# Nanobody substitutions against L-rhamnose mutarotase

The target was L-rhamnose mutarotase from the Terrabacteria group.

Target sequence: MQRILSRTRLRAGREHEYDQTHATIPPELAERLRGAGVANWSIWRDGQDLVHLIEVEDYRAMRRSLADDPVNAAWQDVINPLLEADDDYSGNDDGVPLVWTLEGQA

Starting nanobody, numbered sequentially along the chain: EVQLVESGGGVVQPGGSLRLSCAASGFTVSSGAMAWYRQAAGIERELIASIFPLGFASYVDSVKGRFTISRDNSENTMYLQMNSLRAEDTGLYYCARYGSRDSRKTYWGQGTLVTVSS

A model of the two together, with the target as the first chain:
């Protein structure tokens, strides 16, 4: 199980629309996330900045499997216009580098 | 060529009902996510309701329980059933079709005016 931190950023003035739009997601998308090994996905918003905490079996594999998923594509078509840059489903990174955890301290 | 044409707007008393239509051409209404937005005088368009290809519908809190988004694939048309209308529902109503990842262009209709007044 990996714990991944990721960031996206909203276009200015899109904060309220994002909160309304992302208050719920299609249940079929939630099922696709679970089927891709996602145990949990939380999003915090601080102004225009979005912080994602993702608990997933294999983050890169999850991103690649959903990149061409039609259910996710329909969702991304709604969300990506609110973002300064599209959310990256290439599977080519591990999110924001982890520096330190208390749990890792023996 | 993607086109969206709204109709069904009009003048109605508080508590009344209207059904808006969004006739689509150049794409199938079930092929992507679509939405209704409204714009009151002097403010930006606001999202009201959305519908996704497999039928999931979402609503903003101010219209939940009063408005219903739907579509009819045989008529290639999206609808907004508006019940229990209030003065605050007055505005221009636009249908929208979200563009694919490749285009990122949202397609808009011309708008249909809804006026709720006593």
């Amino acid at each position: 199980m990996q714990r991944i931190l990721s960031r996206t950023r909203l276009r200015a003035g899109r904060e309220h629309e994002y909160d309304q739009t992302h208050a719920t997601i299609p249940p079929e998308l939630a099922e696709r996330l679970r089927g891709a090994g996602v145990a949990n996905w939380s999003i915090w918003r601080d102004g225009q900045d979005l912080v994602h905490l993702i608990e997933v079996e294999d983050y890169r594999a999850m991103r690649r499997s959903l990149a061409d998923d039609p259910v996710n594509a329909a969702w991304q078509d709604v969300i990506n216009p609110l973002l300064e840059a599209d959310d990256d489903y290439s599977g080519n990174d591990d999110g924001v580098p982890l520096v330190w955890t208390l749990e890792g301290q023996a | 060529e993607v086109q969206l044409v709204e109709s069904g707007g009009g003048v109605v008393q508080p508590g009344g009902s209207l059904r808006l239509s969004c006739a689509a051409s150049g794409f199938t209404v079930s092929s992507g996510a679509m939405a209704w937005y409204r714009q009151a005088a002097g403010i930006e368009r606001e999202l009201i309701a959305s519908i996704f290809p497999l039928g999931f519908a979402s609503y903003v809190d101010s219209v939940k329980g009063r408005f219903t988004i739907s579509r009819d694939n045989s008529e290639n048309t999206m609808y907004l059933q508006m019940n229990s209308l209030r003065a605050e529902d007055t505005g221009l109503y636009y249908c929208a079709r979200y563009g694919s990842r490749d285009s990122r262009k949202t397609y808009w209709g011309q708008g249909t005016l809804v006026t709720v007044s006593s």

All structures and outcomes described here were computed, and none was tested experimentally.

## 1. F56L

In the starting design, the first baseline, CDR2 residue F56 lay against target I25, P26 and P27. Leucine here was predicted to be severely damaging. The mutant could not be placed reliably on the target, suggesting that this proline-rich stretch needed a broad aromatic face.

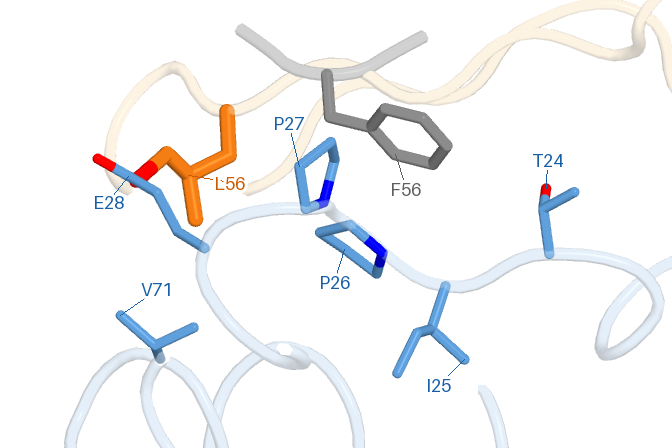
F56L near target T24 to E28, with the old side chain gray, the new one orange and target residues blue. In every panel, a dashed line is a polar contact in that particular model; the text counts only contacts that most of the models share.

## 2. L54N+F56Y

Binder L54 touched target E28, beside the stretch covered by F56. The prediction for this CDR2 pair was strongly damaging. No dependable binding mode emerged. Both substitutions added polar groups that may have been costly to bury, but their effects were not separated.

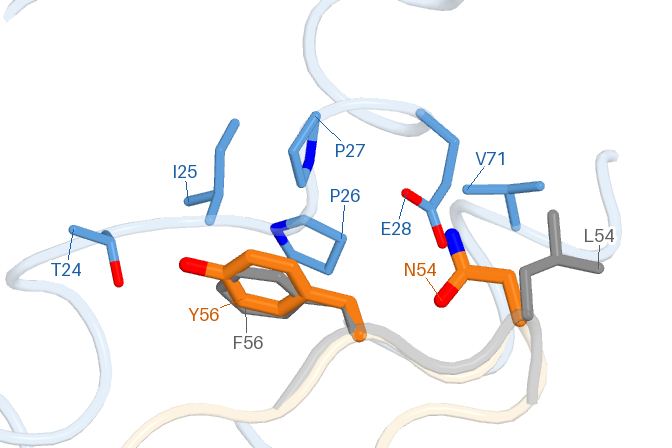
L54N+F56Y laid onto the baseline pose, near target T24 to E28 and V71.

## 3. A33V

A33 in CDR1 only grazed A74 and V78 on a target helix. Valine was predicted to be advantageous and joined the baseline. It packed against both residues, its extra methyl groups probably filling a small hydrophobic gap.

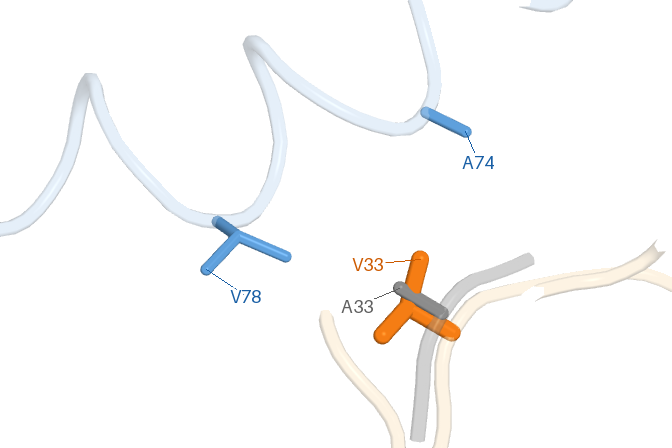
A33V beside target A74 and V78.

## 4. L54K

Lysine replaced the CDR2 leucine that rested on target E28. This was predicted to be highly damaging. Despite the chance of a salt bridge, the mutant had no convincing placement, so nonpolar packing probably mattered more here than complementary charge.

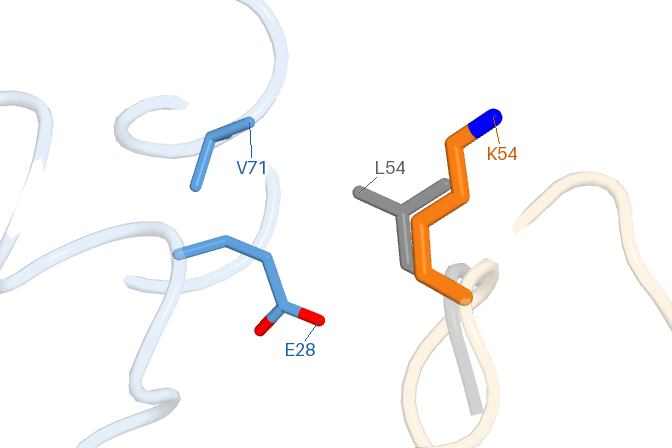
L54K laid onto the baseline pose, beside target E28 and V71.

## 5. Y98K

Y98 in CDR3 packed against target D77 and V78. Lysine was predicted to be damaging. It only brushed D77 and lost V78, while framework Y37 lost its hydrogen bond to target E17. A flexible, charged chain apparently covered V78 less well than a ring.

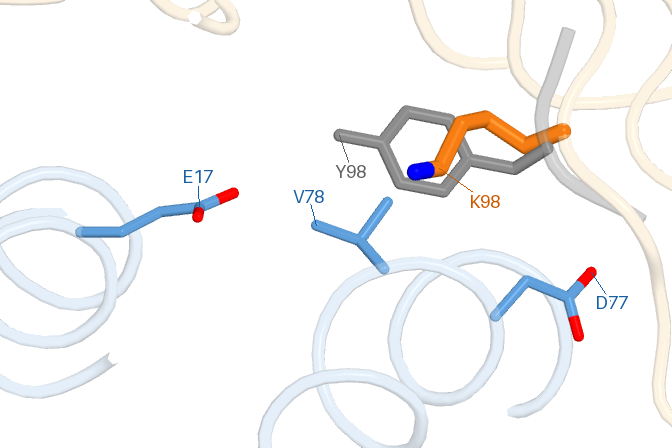
Y98K with target E17, D77 and V78.

## 6. F56L+R104G

Binder F56 covered target I25 to P27, and R104 in CDR3 formed a salt bridge with target D86. Together, the substitutions were predicted to be severely damaging. The mutant lacked a reliable pose. F56L alone had done the same in the starting design, so the effect of R104G remained unknown.

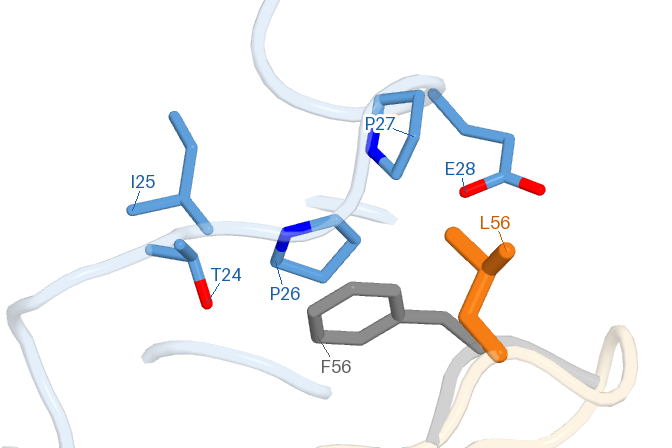
F56L laid onto the baseline pose, near target T24 to E28.

## 7. R101P

R101 in CDR3 formed a salt bridge with target D68 and hydrogen-bonded to the backbone of target A67, while its own backbone bonded to target D77. Proline was predicted to be damaging. Only glancing contacts with target A73, D77 and D86 were left. Proline has neither a charge nor a backbone NH, which probably accounted for the loss.

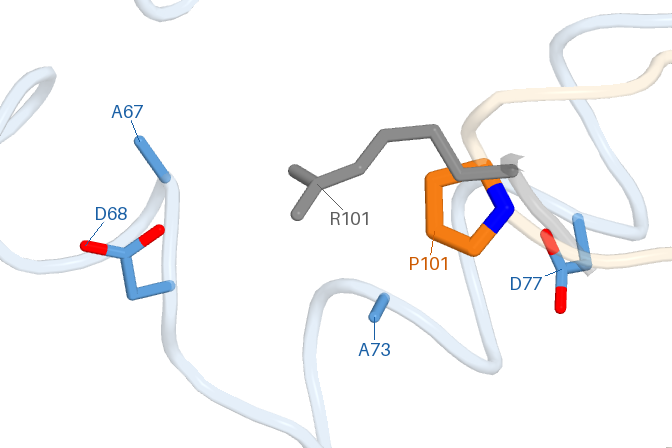
R101P with target A67, D68, A73 and D77.

## 8. F52L

F52 in CDR2 reached both target P26 and the helical residues A74, W75 and V78. Changing it to leucine was predicted to be strongly damaging. No well-defined complex resulted, perhaps because the smaller side chain could not span this hydrophobic patch.

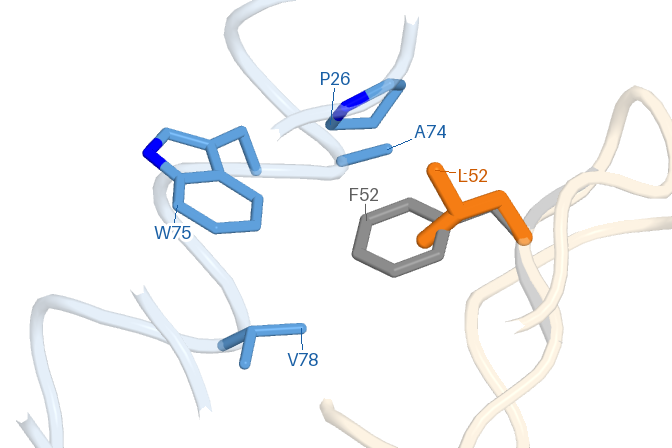
F52L laid onto the baseline pose, with target P26, A74, W75 and V78.

## 9. L54Y+F56I

This mutant put a ring at binder position 54, which touched target E28, and removed the one lying on target I25 to P27. It was predicted to be highly damaging. Its position on the target was uncertain. Given F56L, loss of the ring at 56 was a plausible cause, though neither substitution was tested alone.

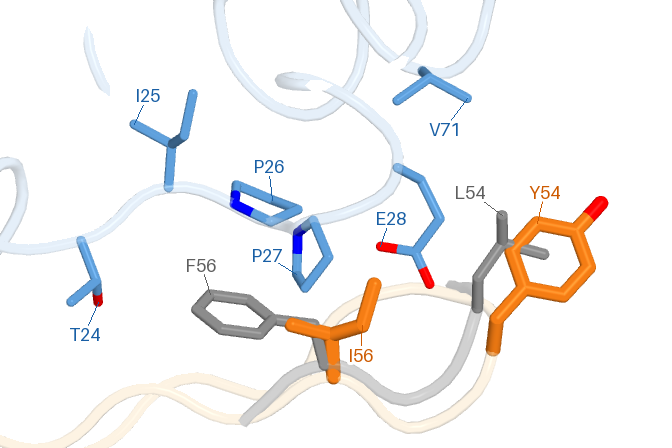
L54Y+F56I laid onto the baseline pose, near target T24 to E28 and V71.

## 10. L54F

Binder L54 still packed only against target E28. Phenylalanine was predicted to be advantageous and was carried forward. The ring kept that contact and added target P26 and V71, apparently extending the nonpolar packing without bringing a polar group into it.

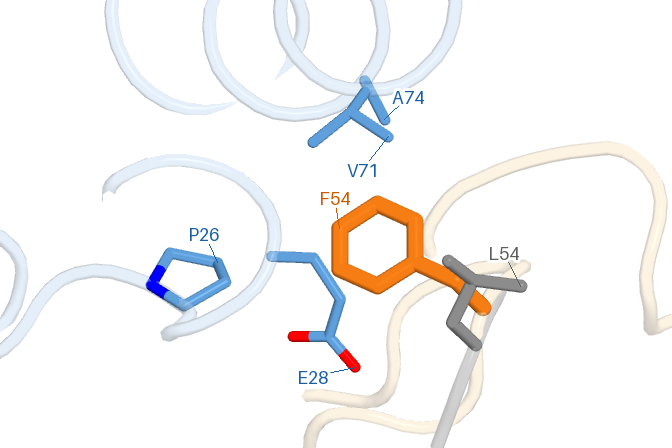
L54F with target P26, E28, V71 and A74.

## 11. P53M

P53 in CDR2 sat against target A74. The methionine mutant was predicted to be damaging. M53 still packed on A74, so the contacts did not explain the result. Proline's rigidity may have helped orient the phenylalanines on either side.

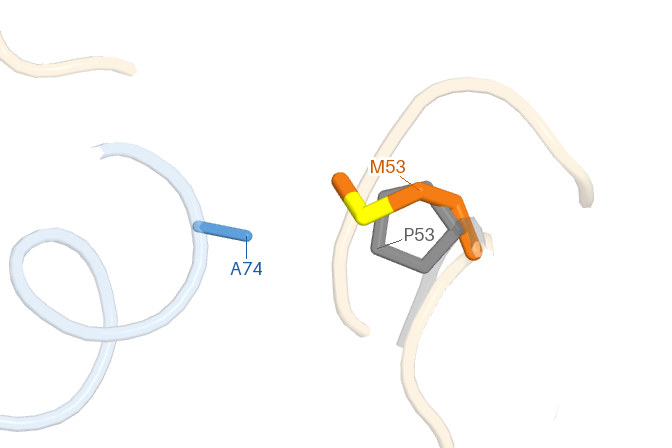
P53M beside target A74.

## 12. G32Y+S58N

Neither G32 in CDR1 nor S58 in CDR2 touched the target consistently. The pair was predicted to be advantageous, and both entered the baseline. N58 hydrogen-bonded to the backbone of target T21, and framework D61 gained a backbone hydrogen bond to target Q20, although binder F52 lost target P26. Y32 made no lasting contact. The longer reach of the asparagine amide offered a likely explanation, but a contribution from Y32 could not be excluded.

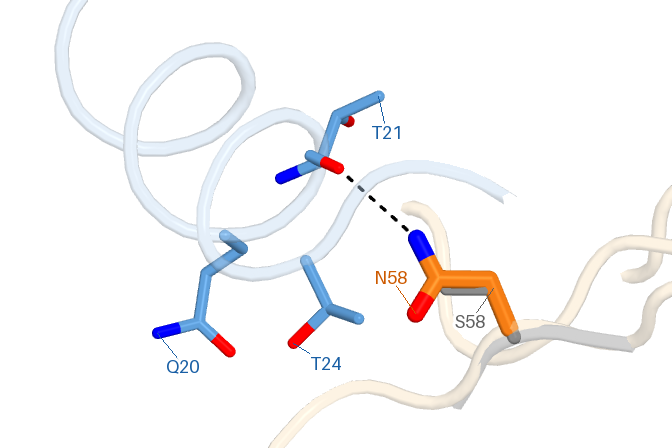
S58N with target Q20, T21 and T24.

## 13. F52W+N58S

Binder F52 lay on target A74, W75 and V78, while N58 bonded to target T21. Enlarging the ring and restoring serine was predicted to be severely damaging. W52 kept those helix contacts and added target P26, but the bond to T21 disappeared, as did the backbone bond from binder D61 to target Q20. The lost bonds, an awkward fit of the larger ring, or both could have been responsible.

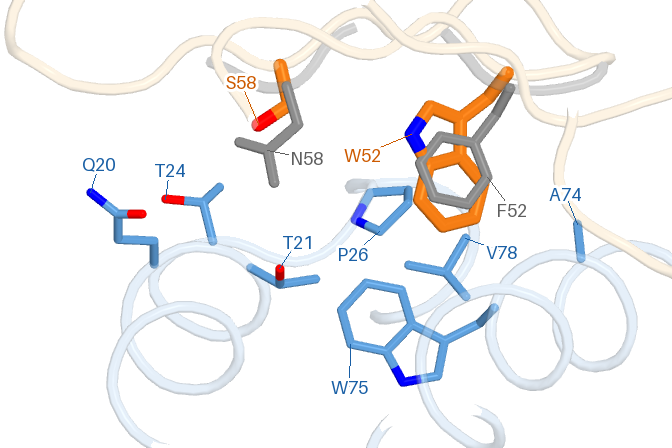
F52W+N58S with target Q20, T21, P26, A74, W75 and V78.

## 14. P53A+R104L

Binder P53 touched target A74, and binder R104 paired with target D86. This mutant was predicted to be strongly damaging. Neither new residue held a steady contact. Packing, loop rigidity and a salt bridge may all have mattered, but their shares could not be assigned.

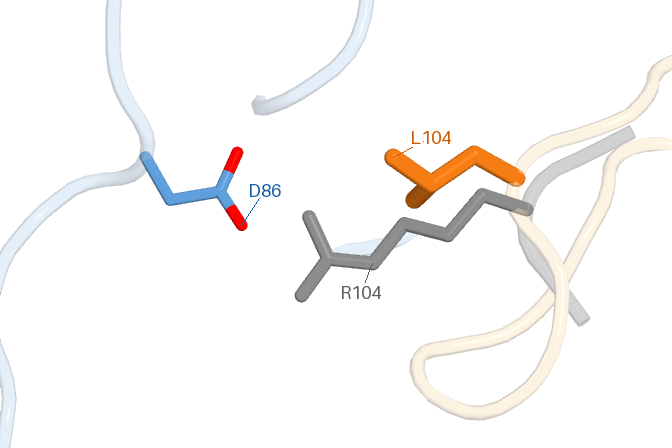
R104L beside target D86.

## 15. Y98F+S100T

In CDR3, Y98 now packed on target V78 alone, and S100 skimmed target D77. Predicted to be advantageous, this mutant became the baseline. F98 kept V78 and T100 packed against D77, although framework Y37 and L47 both lost contact with target E17. Threonine's added methyl may have tightened the fit, and the tyrosine hydroxyl seemed dispensable, but neither substitution was isolated.

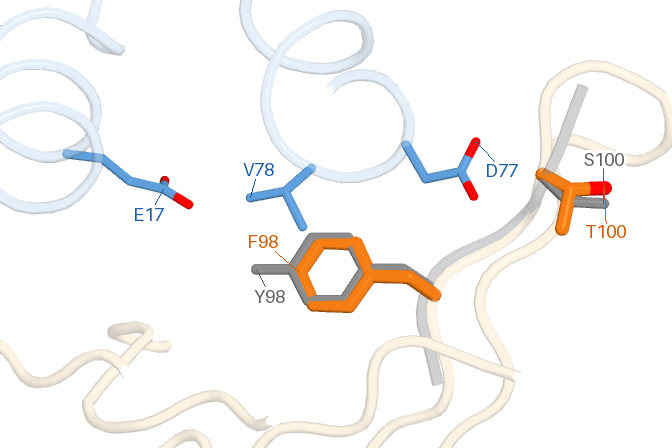
Y98F+S100T with target E17, D77 and V78.

## 16. F56T

Binder F56 by now covered target T24 through P27. Threonine was predicted to be highly damaging. As with leucine, no trustworthy pose was found, again suggesting that a smaller side chain could not replace the flat ring.

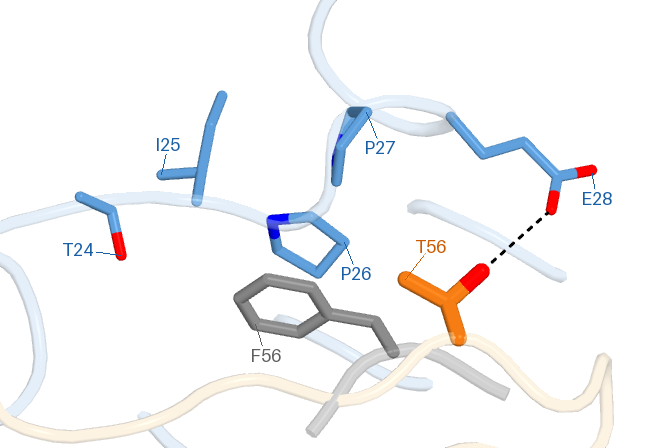
F56T near target T24 to E28.

## 17. F98R

Arginine replaced the CDR3 phenylalanine lying on target V78. The substitution was predicted to be severely damaging. The binder had no clear placement, possibly because a bulky charged group suited this nonpolar contact poorly, even with target D77 nearby.

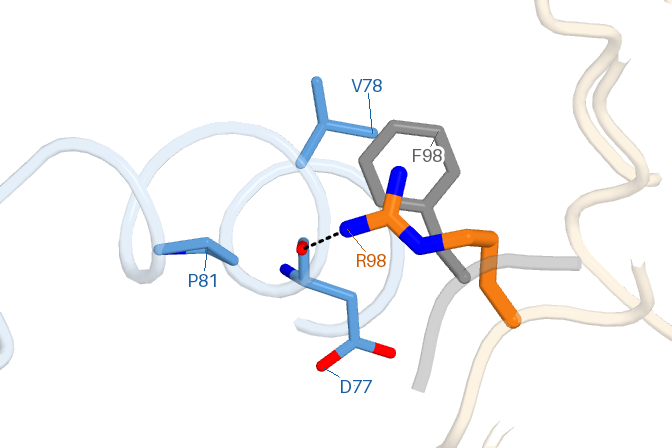
F98R with target D77, V78 and P81.

## 18. F98K

The same binder ring on target V78 was exchanged for lysine. This was predicted to be damaging, though less so than arginine. K98 made no consistent contact, and the return of framework L47 to target E17 did not compensate. As in Y98K, uncovering V78 was the likely cost.

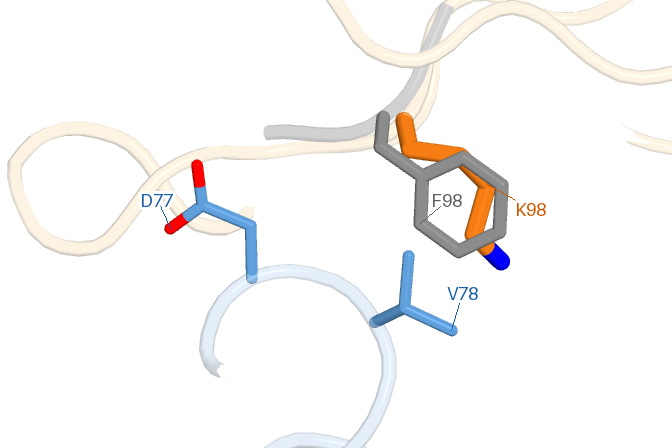
F98K beside target D77 and V78.

## 19. F52I

Binder F52 rested on target A74, W75 and V78. Isoleucine was predicted to be strongly damaging. Like leucine, it gave no reliable complex, which implied that hydrophobicity was insufficient without the ring's size and shape.

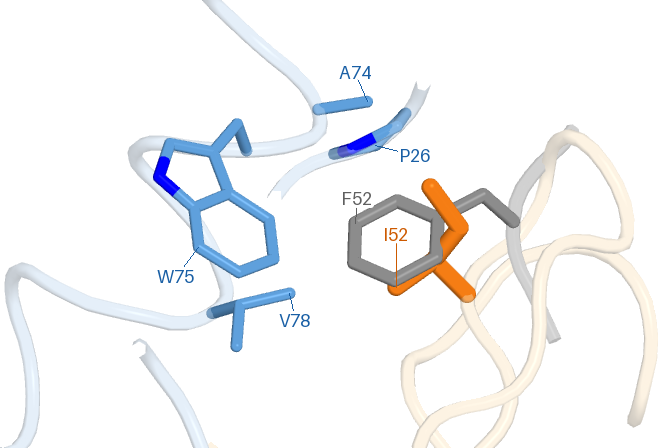
F52I with target P26, A74, W75 and V78.

## Final design and target preferences

The best design was mutant 15, which carried G32Y+A33V+L54F+S58N+Y98F+S100T. It was predicted to be far better than the start, with a confidently modelled interface.

Final sequence: EVQLVESGGGVVQPGGSLRLSCAASGFTVSSYVMAWYRQAAGIERELIASIFPFGFANYVDSVKGRFTISRDNSENTMYLQMNSLRAEDTGLYYCARFGTRDSRKTYWGQGTLVTVSS

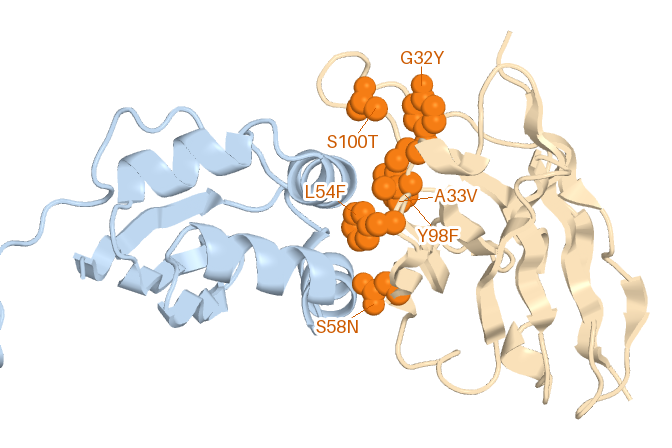
The final complex, with the target pale blue, the binder pale orange and side chains that differ from the start as orange spheres.

The predictions favored a nonpolar, largely aromatic core on the binder. In CDR2, F52 covered target A74, W75 and V78, F54 covered target P26, E28 and V71, and F56 lay along target T24 to P27. Binder V33, P53 and F98 completed the packing around target A74 and V78, with T100 against target D77.

Around this core, they favored polar partners. Binder N58 and D61 hydrogen-bonded to target T21 and Q20, with binder V60 also packing on Q20. Binder E44, R101 and R104 formed salt bridges with target R14, D68 and D86, respectively, and R101 also hydrogen-bonded to target A67 and D77.

The predictions argued against smaller, non-aromatic side chains at binder positions 52 and 56, and against replacing P53 or R101. At 54 and 98 they favored phenylalanine over a positive charge, despite the acidic target residues nearby.